Student: This site on a STAS domain-containing protein from Chloroflexota mixes greasy methionine, valine and leucine side chains with charged residues and loops rich in serine and glycine. How can a nanobody cover the nonpolar parts while satisfying the polar groups beside them?

The target sequence is: MDINISQEMGSAPVTVIKVSGQLDGQSYQSLIASAQESMAGGAKNLLLDLSDLTFISSAGLGALHTIALLTRGESVPDLEHSLAALKSVGKPRESGEQKHVKLLNPRPEVVKVLEMVGFSSFFEIYDDRQKALDSFS

The starting nanobody is: QLQLVESGGGLVQAGGSMRLSCAASGSISGYVMGWHRQAPGKQRELVAAIYDDATLYDDSVKGRFTISRDNTKNTVYLQMNSLKVEDTAVYYCARFDPRSGDLEPYWGQGTQVTVSS

Backbone model:
Amino acid sequence: MDINISQEMGSAPVTVIKVSGQLDGQSYQSLIASAQESMAGGAKNLLLDLSDLTFISSAGLGALHTIALLTRGESVPDLEHSLAALKSVGKPRESGEQKHVKLLNPRPEVVKVLEMVGFSSFFEIYDDRQKALDSFS
Amino acid sequence: QLQLVESGGGLVQAGGSMRLSCAASGSISGYVMGWHRQAPGKQRELVAAIYDDATLYDDSVKGRFTISRDNTKNTVYLQMNSLKVEDTAVYYCARFDPRSGDLEPYWGQGTQVTVSS
């Protein structure tokens, strides 16, 4: 898995984190660490570019959820990286979209996986880079 | 009321194979179907899930386990290959609607899988 980080400007500054390859139990911690490092450096708005993401496991889904909690300043529970852990803790999610982390260009097979876990309503998902950048106002 | 009935569990030696089945009393089409497992003293964890033709696997079983379904029989399967002692658990079938606001799955009764060395 490769991570590429860039700074862009939409309506506000946006840190774009591009994930390429497989997001799984061998790689998910690197994504979390990249997001944490960006936020420690002052990043507020994260756009996860998933256009070259070829595979995502339960650990990968756990990383996306963890990043969302981190951008909200919430405690990260000791959740396993499995769908069951995410679903069995099944706490009602706040309605509405994540304001400070959004997804860009997931492939159709990844979109189906996101739908399985309810992440298609939890995250804003964009298919247009400029619209995604401008959504962070 | 929906019923999910698991079968196919039992005792198997490490390195062996086993196939679990889950027969649903209602339609599985359009739902997420999944297998979860709970080892003694551990929390229930996802093993695999299927929604339409998309599949999701826990990293511990990737490449060894295969989830599949037959919508005409309302049945979901778990093919387990290259079994390890750490795969020993009660395996539960689950169904949930990913489009509803209710995140609680329907659970089966479970089937024991024991992998001996």
């Amino acid at each position: 898995m490769d991570i590429n980080i860039s700074q862009e400007m939409g309506s506000a500054p946006v840190t774009v984190i591009k994930v390429s390859g497989q997001l799984d139990g061998q790689s998910y911690q690197s994504l979390i660490a990249s997001a944490q490092e960006s936020m420690a450096g002052g990043a507020k708005n994260l756009l996860l570019d998933l256009s070259d993401l070829t595979f995502i496991s339960s650990a990968g889904l756990g990383a996306l959820h963890t990043i969302a909690l981190l951008t909200r300043g919430e405690s990260v529970p000791d959740l396993e990286h499995s769908l069951a852990a995410l679903k069995s803790v099944g706490k009602p999610r706040e309605s509405g979209e994540q304001k400070h982390v959004k997804l860009l260009n997931p492939r159709p097979e990844v979109v189906k996986v996101l739908e399985m876990v309810g992440f298609s309503s939890f995250f804003e998902i964009y298919d247009d880079r400029q619209k995604a950048l401008d959504s962070f106002s | 009321q929906l019923q999910l009935v698991e079968s196919g569990g039992g005792l198997v030696q490490a390195g062996g194979s086993m196939r679990l089945s889950c027969a649903a009393s209602g339609s599985i089409s359009g739902y997420v179907m999944g297998w979860h497992r709970q080892a003694p003293g551990k929390q229930r964890e996802l093993v695999a899930a299927i929604y339409d033709d998309a599949t999701l696997y826990d990293d511990s079983v990737k490449g060894r386990f295969t989830i599949s379904r037959d919508n005409t029989k309302n049945t979901v399967y778990l093919q387990m290959n290259s079994l390890k002692v750490e795969d020993t658990a009660v395996y539960y079938c689950a169904r949930f609607d990913p489009r509803s606001g209710d995140l609680e799955p329907y659970w089966g009764q479970g089937t024991q899988v024991t992998v001996s060395s």

Tutor: We can compare each mutant with the parent sequence, the best design up to that point. All structures and outcomes here are computed, with no assay behind them. Numbering runs sequentially along each chain, without an antibody scheme, and mutations are always in the binder.

Student: What does A49R do? Ala49, in CDR2, only grazes target Met116.

Tutor: It is predicted to destabilize the complex severely, leaving no reliable pose. A charged group may be poorly tolerated beside that nonpolar side chain.

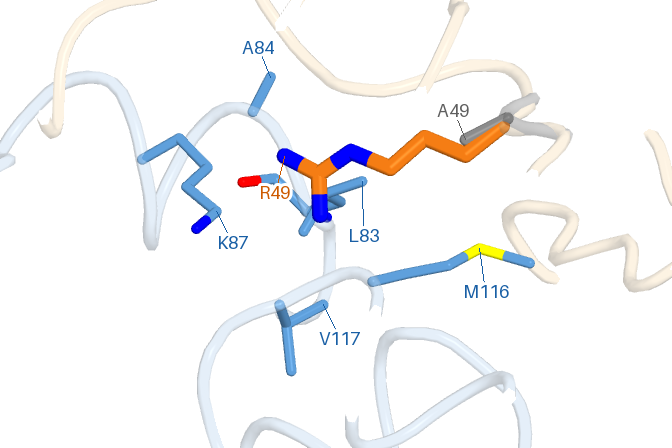
A49R is overlaid on the parent pose near target Lys87, Met116 and Val117, with the old side chain gray, the new one orange and target residues blue. Dashes in these pictures mark polar contacts in a single prediction; the description keeps to bonds found in a majority of the models.

Student: And L56H/F96N/L103Y? Leu56 rests against target Ser57, Leu61 and Met116. In CDR3, Phe96 brushes target Met116, and Leu103 brushes Gly90 and Lys91.

Tutor: Strong destabilization is predicted, and the binder cannot be placed with confidence. Making Leu56 more polar could spoil its packing, but the three mutations cannot be separated.

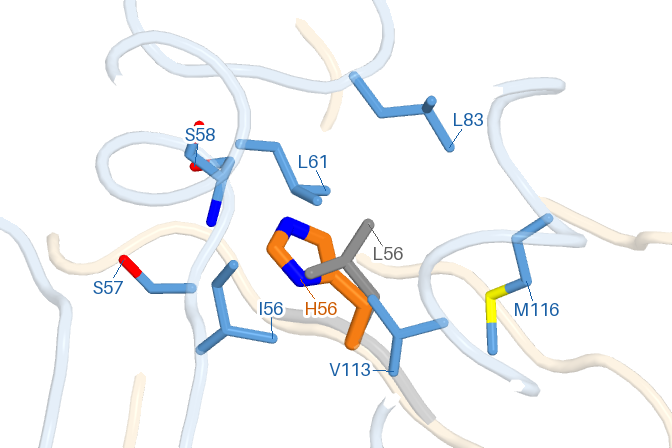
L56H is overlaid on the parent pose near target Ser57, Leu61 and Met116.

Student: Y57N changes a tyrosine in light contact with target Ser57 and Ser58. What follows?

Tutor: This mutant is predicted to destabilize the complex, and its pose is uncertain. Such faint contacts do not explain the loss; perhaps the ring supports the shape of CDR2.

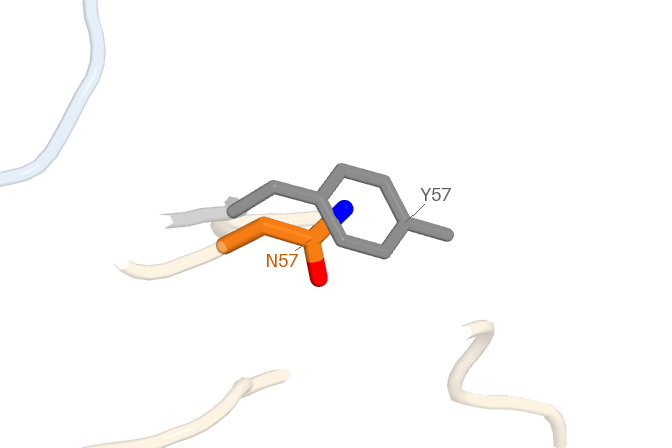
Y57N is shown with no target residue close enough to draw.

Student: What about I50Y/Y51S/L56W? Ile50 skims target Met116, Tyr51 lies against target Glu115 and Met116, and Leu56 covers Ser57, Leu61 and Met116.

Tutor: The prediction is a far less stable complex with no dependable pose. Removing one ring and adding two elsewhere may disrupt the fit around target Met116, though no single mutation can be blamed.

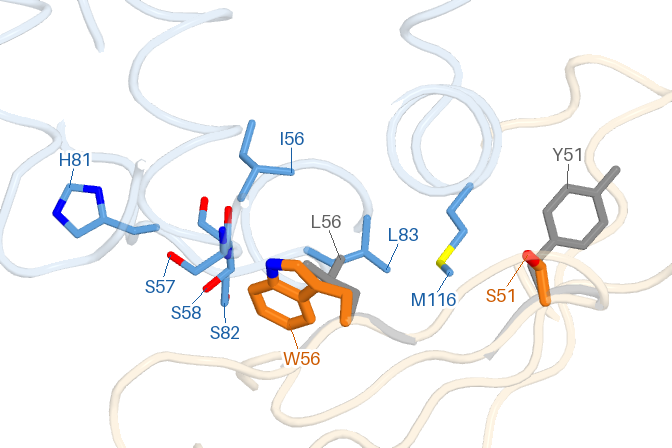
L56W and Y51S are overlaid on the parent pose near target Ser57, Leu83 and Met116.

Student: And Y51V/T55Y/D58T? Besides Tyr51, this changes Thr55, which grazes target Val113 and Met116, and Asp58, which hydrogen-bonds to target Ser58.

Tutor: Together they are predicted to destabilize the complex greatly. No clear pose emerges, so lost aromatic packing, crowding and a disturbed hydrogen bond all remain possible causes.

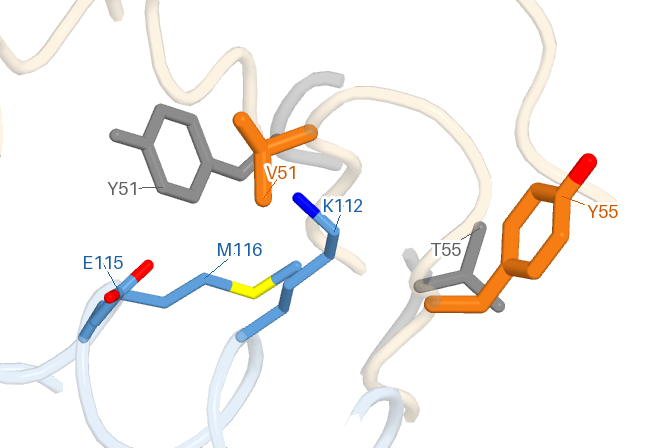
Y51V and T55Y appear with target Lys112, Glu115 and Met116.

Student: L103R replaces the leucine that brushes target Gly90 and Lys91. How does it fare?

Tutor: It is predicted to stabilize the complex, and this mutant becomes the parent sequence. Arg103 lies against target Gly90 and hydrogen-bonds to the backbone of Glu115 and Met116. Its long side chain probably delivers hydrogen-bond donors to carbonyls near the end of a helix, which leucine cannot do.

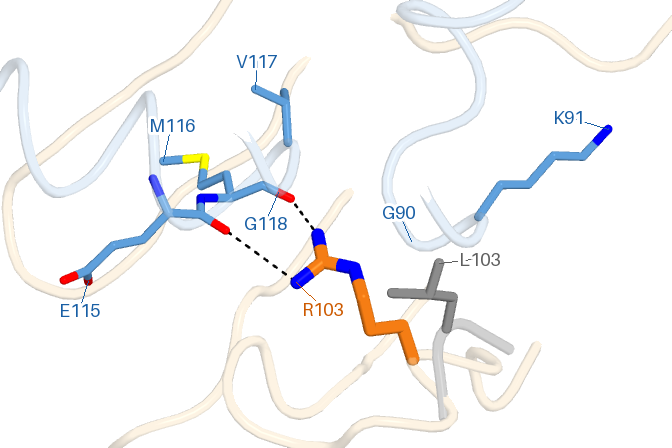
L103R is shown in the mutant's pose with target Gly90, Glu115 and Met116.

Student: What of D52Y/T55I/P105L? Asp52 forms a salt bridge with target Lys112. Thr55 lightly touches target Val113 and Met116, as Pro105 does Val89 and Gly90.

Tutor: A large destabilization is predicted, without a trustworthy pose. Tyrosine cannot keep the salt bridge, but added bulk or a CDR3 loosened by losing proline could also be responsible.

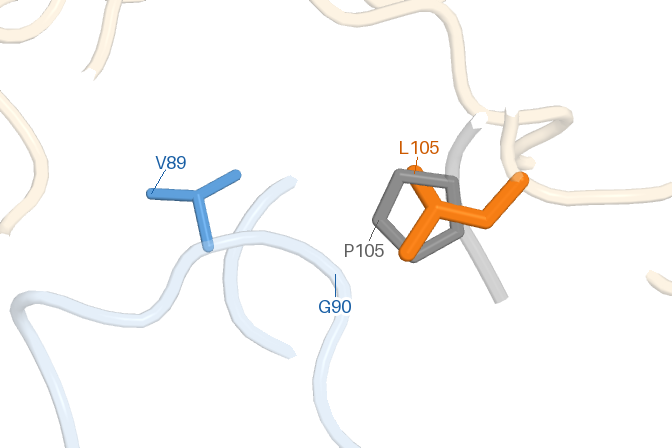
P105L is overlaid on the parent pose beside target Val89 and Gly90.

Student: In this parent sequence, Phe96 sits against target Val89 and Gly90. What happens with F96L?

Tutor: It is predicted to destabilize the complex sharply. Leu96 holds no steady contact and the binder shifts, losing Tyr51's packing on target Lys112 and the hydrogen bonds from Tyr57 and Asp59 to target Ser58. The ring seems to brace the whole arrangement.

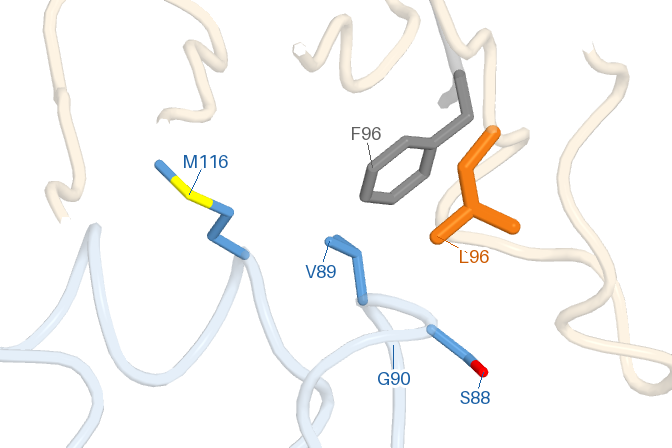
F96L appears with target Ser88, Val89, Gly90 and Met116.

Student: And F96Y, at that same position?

Tutor: Predicted stability is essentially unchanged, so Phe96 stays. Tyr96 meets target Val89 and Met116 and hydrogen-bonds to the Met116 backbone, while binder Leu46 loses contact with Val89. Either aromatic ring appears to serve, with no net gain from the hydroxyl.

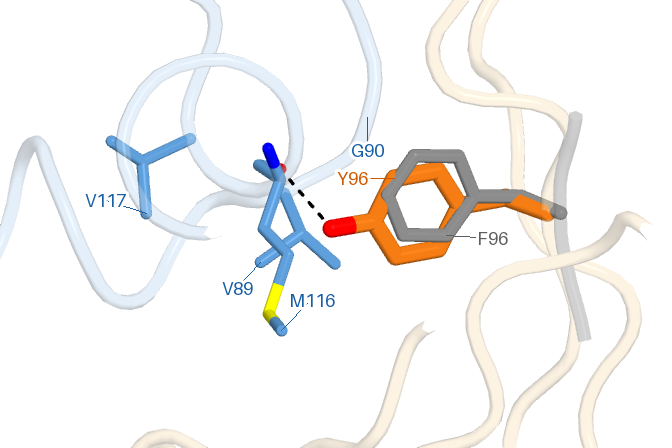
F96Y appears with target Val89, Gly90, Met116 and Val117.

Student: Asp58 now has a salt bridge to target Lys87 as well as its hydrogen bond to Ser58. What does D58L do?

Tutor: The complex is predicted to be heavily destabilized, with no reliable placement of the binder. Leucine is similar in size but can make neither polar interaction, which likely explains the loss.

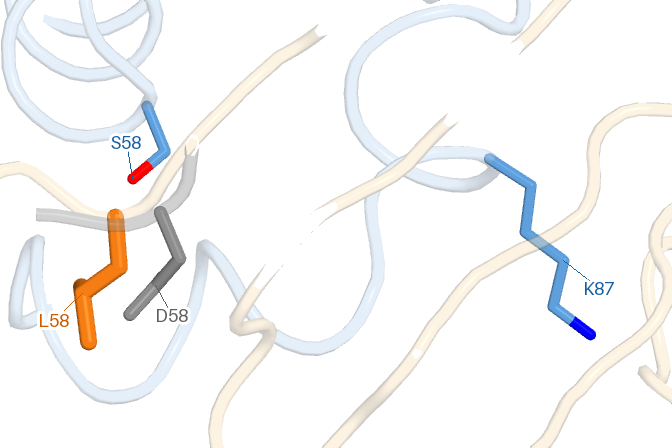
D58L is shown with target Ser58 and Lys87.

Student: How about R103K? The arginine contacts target Gly90 and the backbone of Glu115 and Met116.

Tutor: Lysine is predicted to destabilize the complex. It finds no lasting contact, and binder Phe96 loses its packing on target Val89. Positive charge alone seems insufficient; arginine's broad guanidinium group can span neighboring carbonyls more readily.

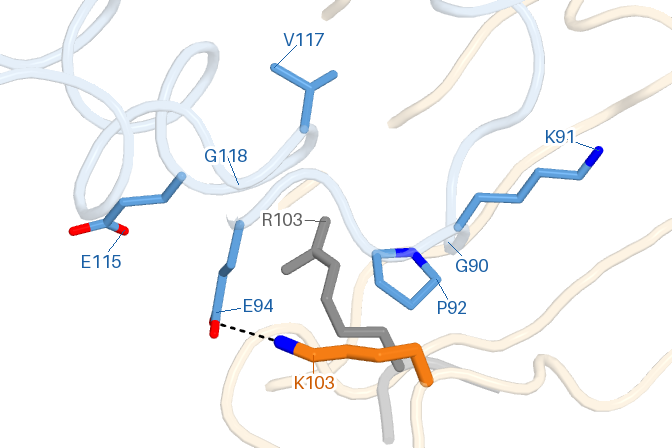
R103K appears with target Gly90, Lys91, Glu115 and Val117.

Student: V32M changes a CDR1 valine that presses against target Met116. What is the result?

Tutor: It is predicted to destabilize the complex badly, and no convincing pose remains. The longer side chain may overfill a space that suits compact valine.

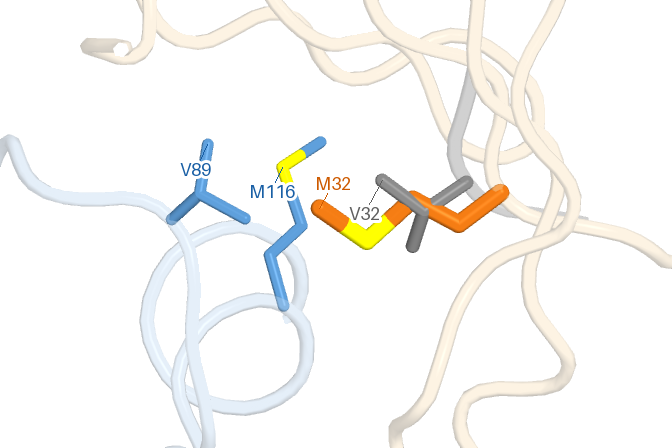
V32M is shown with target Val89 and Met116.

Student: And D52Q, where the aspartate both leans on target Lys112 and pairs with its charge?

Tutor: The prediction is neutral, and the parent sequence keeps Asp52. Gln52 still lies against target Lys112 and hydrogen-bonds to it, so an uncharged polar partner appears sufficient.

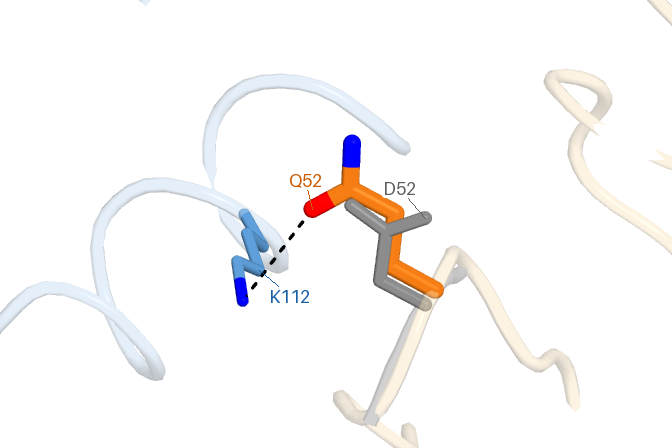
D52Q is shown beside target Lys112.

Student: What about F96V/S100T/R103L? Phe96 meets target Val89 and Gly90, Ser100 has no steady contact, and Arg103 bonds to the target's Glu115 and Met116 backbone.

Tutor: This mutant is predicted to destabilize the complex strongly. Val96 scarcely reaches target Val89, Thr100 makes no steady contact, and Leu103 touches target Gly90 without the hydrogen bonds. Binder Asp59 also loses its bond to target Ser58. Positions 96 and 103 are the likely causes, in unknown proportions.

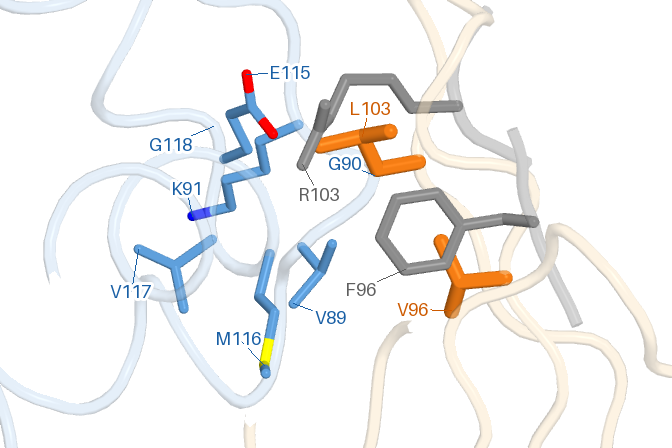
R103L and F96V appear with target Val89, Gly90, Glu115 and Met116.

Student: D53E lengthens an aspartate that only just reaches target Lys112. How does that compare?

Tutor: It is predicted to stabilize the complex and joins L103R in the parent sequence. Glu53 itself has no steady target contact. Binder Phe96 trades target Val89 and Gly90 for Leu86, and binder Leu46 also leaves Val89. These contacts do not explain the gain.

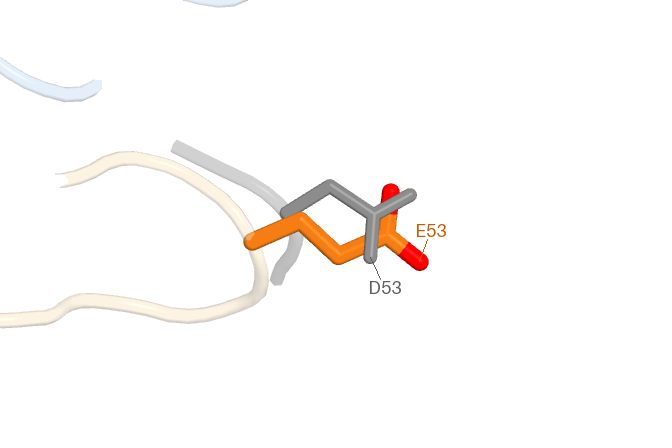
D53E is shown with no target residue within drawing range.

Student: Arg103 now hydrogen-bonds to the backbone of target Met116 only. What does R103L do by itself?

Tutor: Severe destabilization is predicted. Leu103 merely skims target Gly90 and Lys91, Asp59 loses its bond to target Ser58, and Phe96 leaves target Leu86. The arginine's hold on the backbone probably steadies distant contacts too.

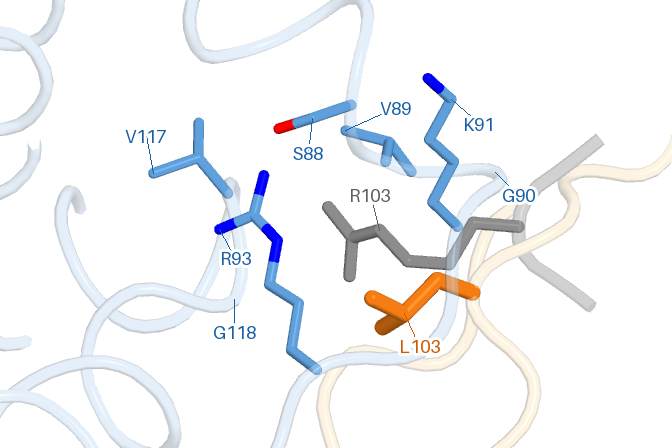
R103L appears with target Val89, Gly90, Lys91 and Val117.

Student: And A49Y/R99K/E104L? Ala49 grazes target Leu86 and Met116, Arg99 has no steady contact, and Glu104 brushes target Ser88.

Tutor: The combination is predicted to stabilize the complex, and all three mutations are kept. Tyr49 nestles against target Val89 and Met116, Leu104 meets target Gly90, and Lys99 has no steady partner. Binder His36 gains packing on target Val89 and a hydrogen bond to the Lys87 backbone, and binder Leu46 also reaches Lys87. Meanwhile, Leu56 releases target Met116 and Phe96 releases target Leu86.

Better nonpolar coverage may explain the gain, though no mutation is tested alone. Since tyrosine fits at position 49 here, arginine's earlier trouble may reflect charge or shape more than size.

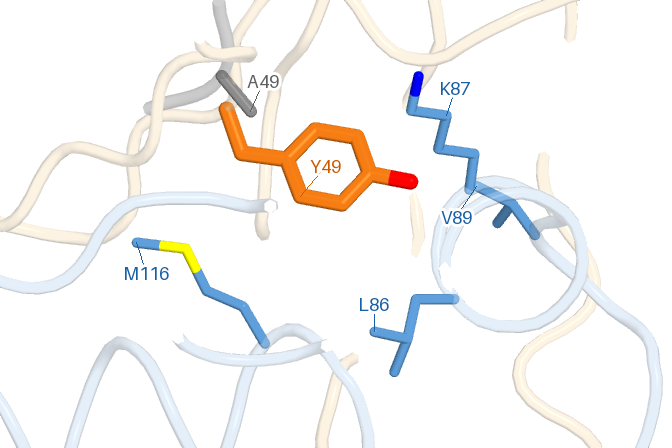
A49Y appears with target Leu86, Lys87, Val89 and Met116.

Student: Which design ranks highest overall?

Tutor: The one carrying A49Y/D53E/R99K/L103R/E104L. It is predicted to form a far more stable complex than the starting nanobody, with moderate confidence in the modelled interface.

Its sequence is: QLQLVESGGGLVQAGGSMRLSCAASGSISGYVMGWHRQAPGKQRELVAYIYDEATLYDDSVKGRFTISRDNTKNTVYLQMNSLKVEDTAVYYCARFDPKSGDRLPYWGQGTQVTVSS

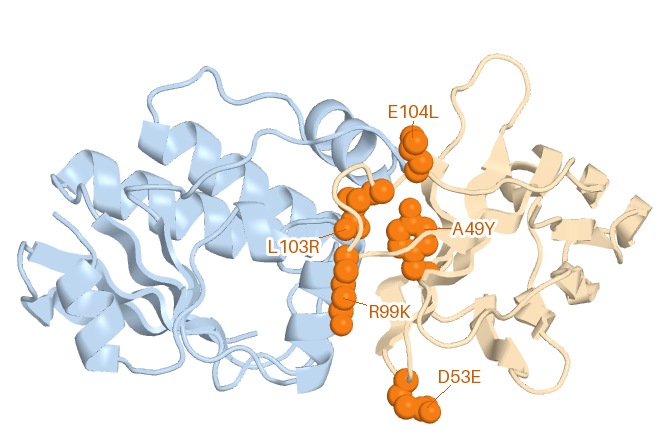
The whole final complex shows the target in pale blue and the binder in pale orange, with side chains that differ from the start as orange spheres.

Student: So what does this target want from a binder?

Tutor: The predictions favor nonpolar and aromatic cover around target Met116 and Val89. The binder supplies it with compact Val32, an aromatic ring at 96, and Tyr49 and Tyr51, while Leu56 covers target Leu61 and Val113 and Leu104 meets Gly90. Support for those tyrosines and leucines comes only from contacts and combined mutations.

Around that patch, they favor specific polar partners: Arg103 for the target's Glu115 and Met116 backbone, Asp58 for target Ser58 and Lys87, and aspartate or glutamine at 52 for target Lys112. Tyr57 and Glu53 are preferred for less obvious reasons. Binder Asp59 and Lys62, never varied, add bonds around target Ser57 and Asp24.

The changes to avoid, on these predictions, are arginine at binder position 49, methionine at 32, asparagine at 57, a smaller aliphatic residue at 96, a greasy one at 58, and leucine or even lysine in place of Arg103.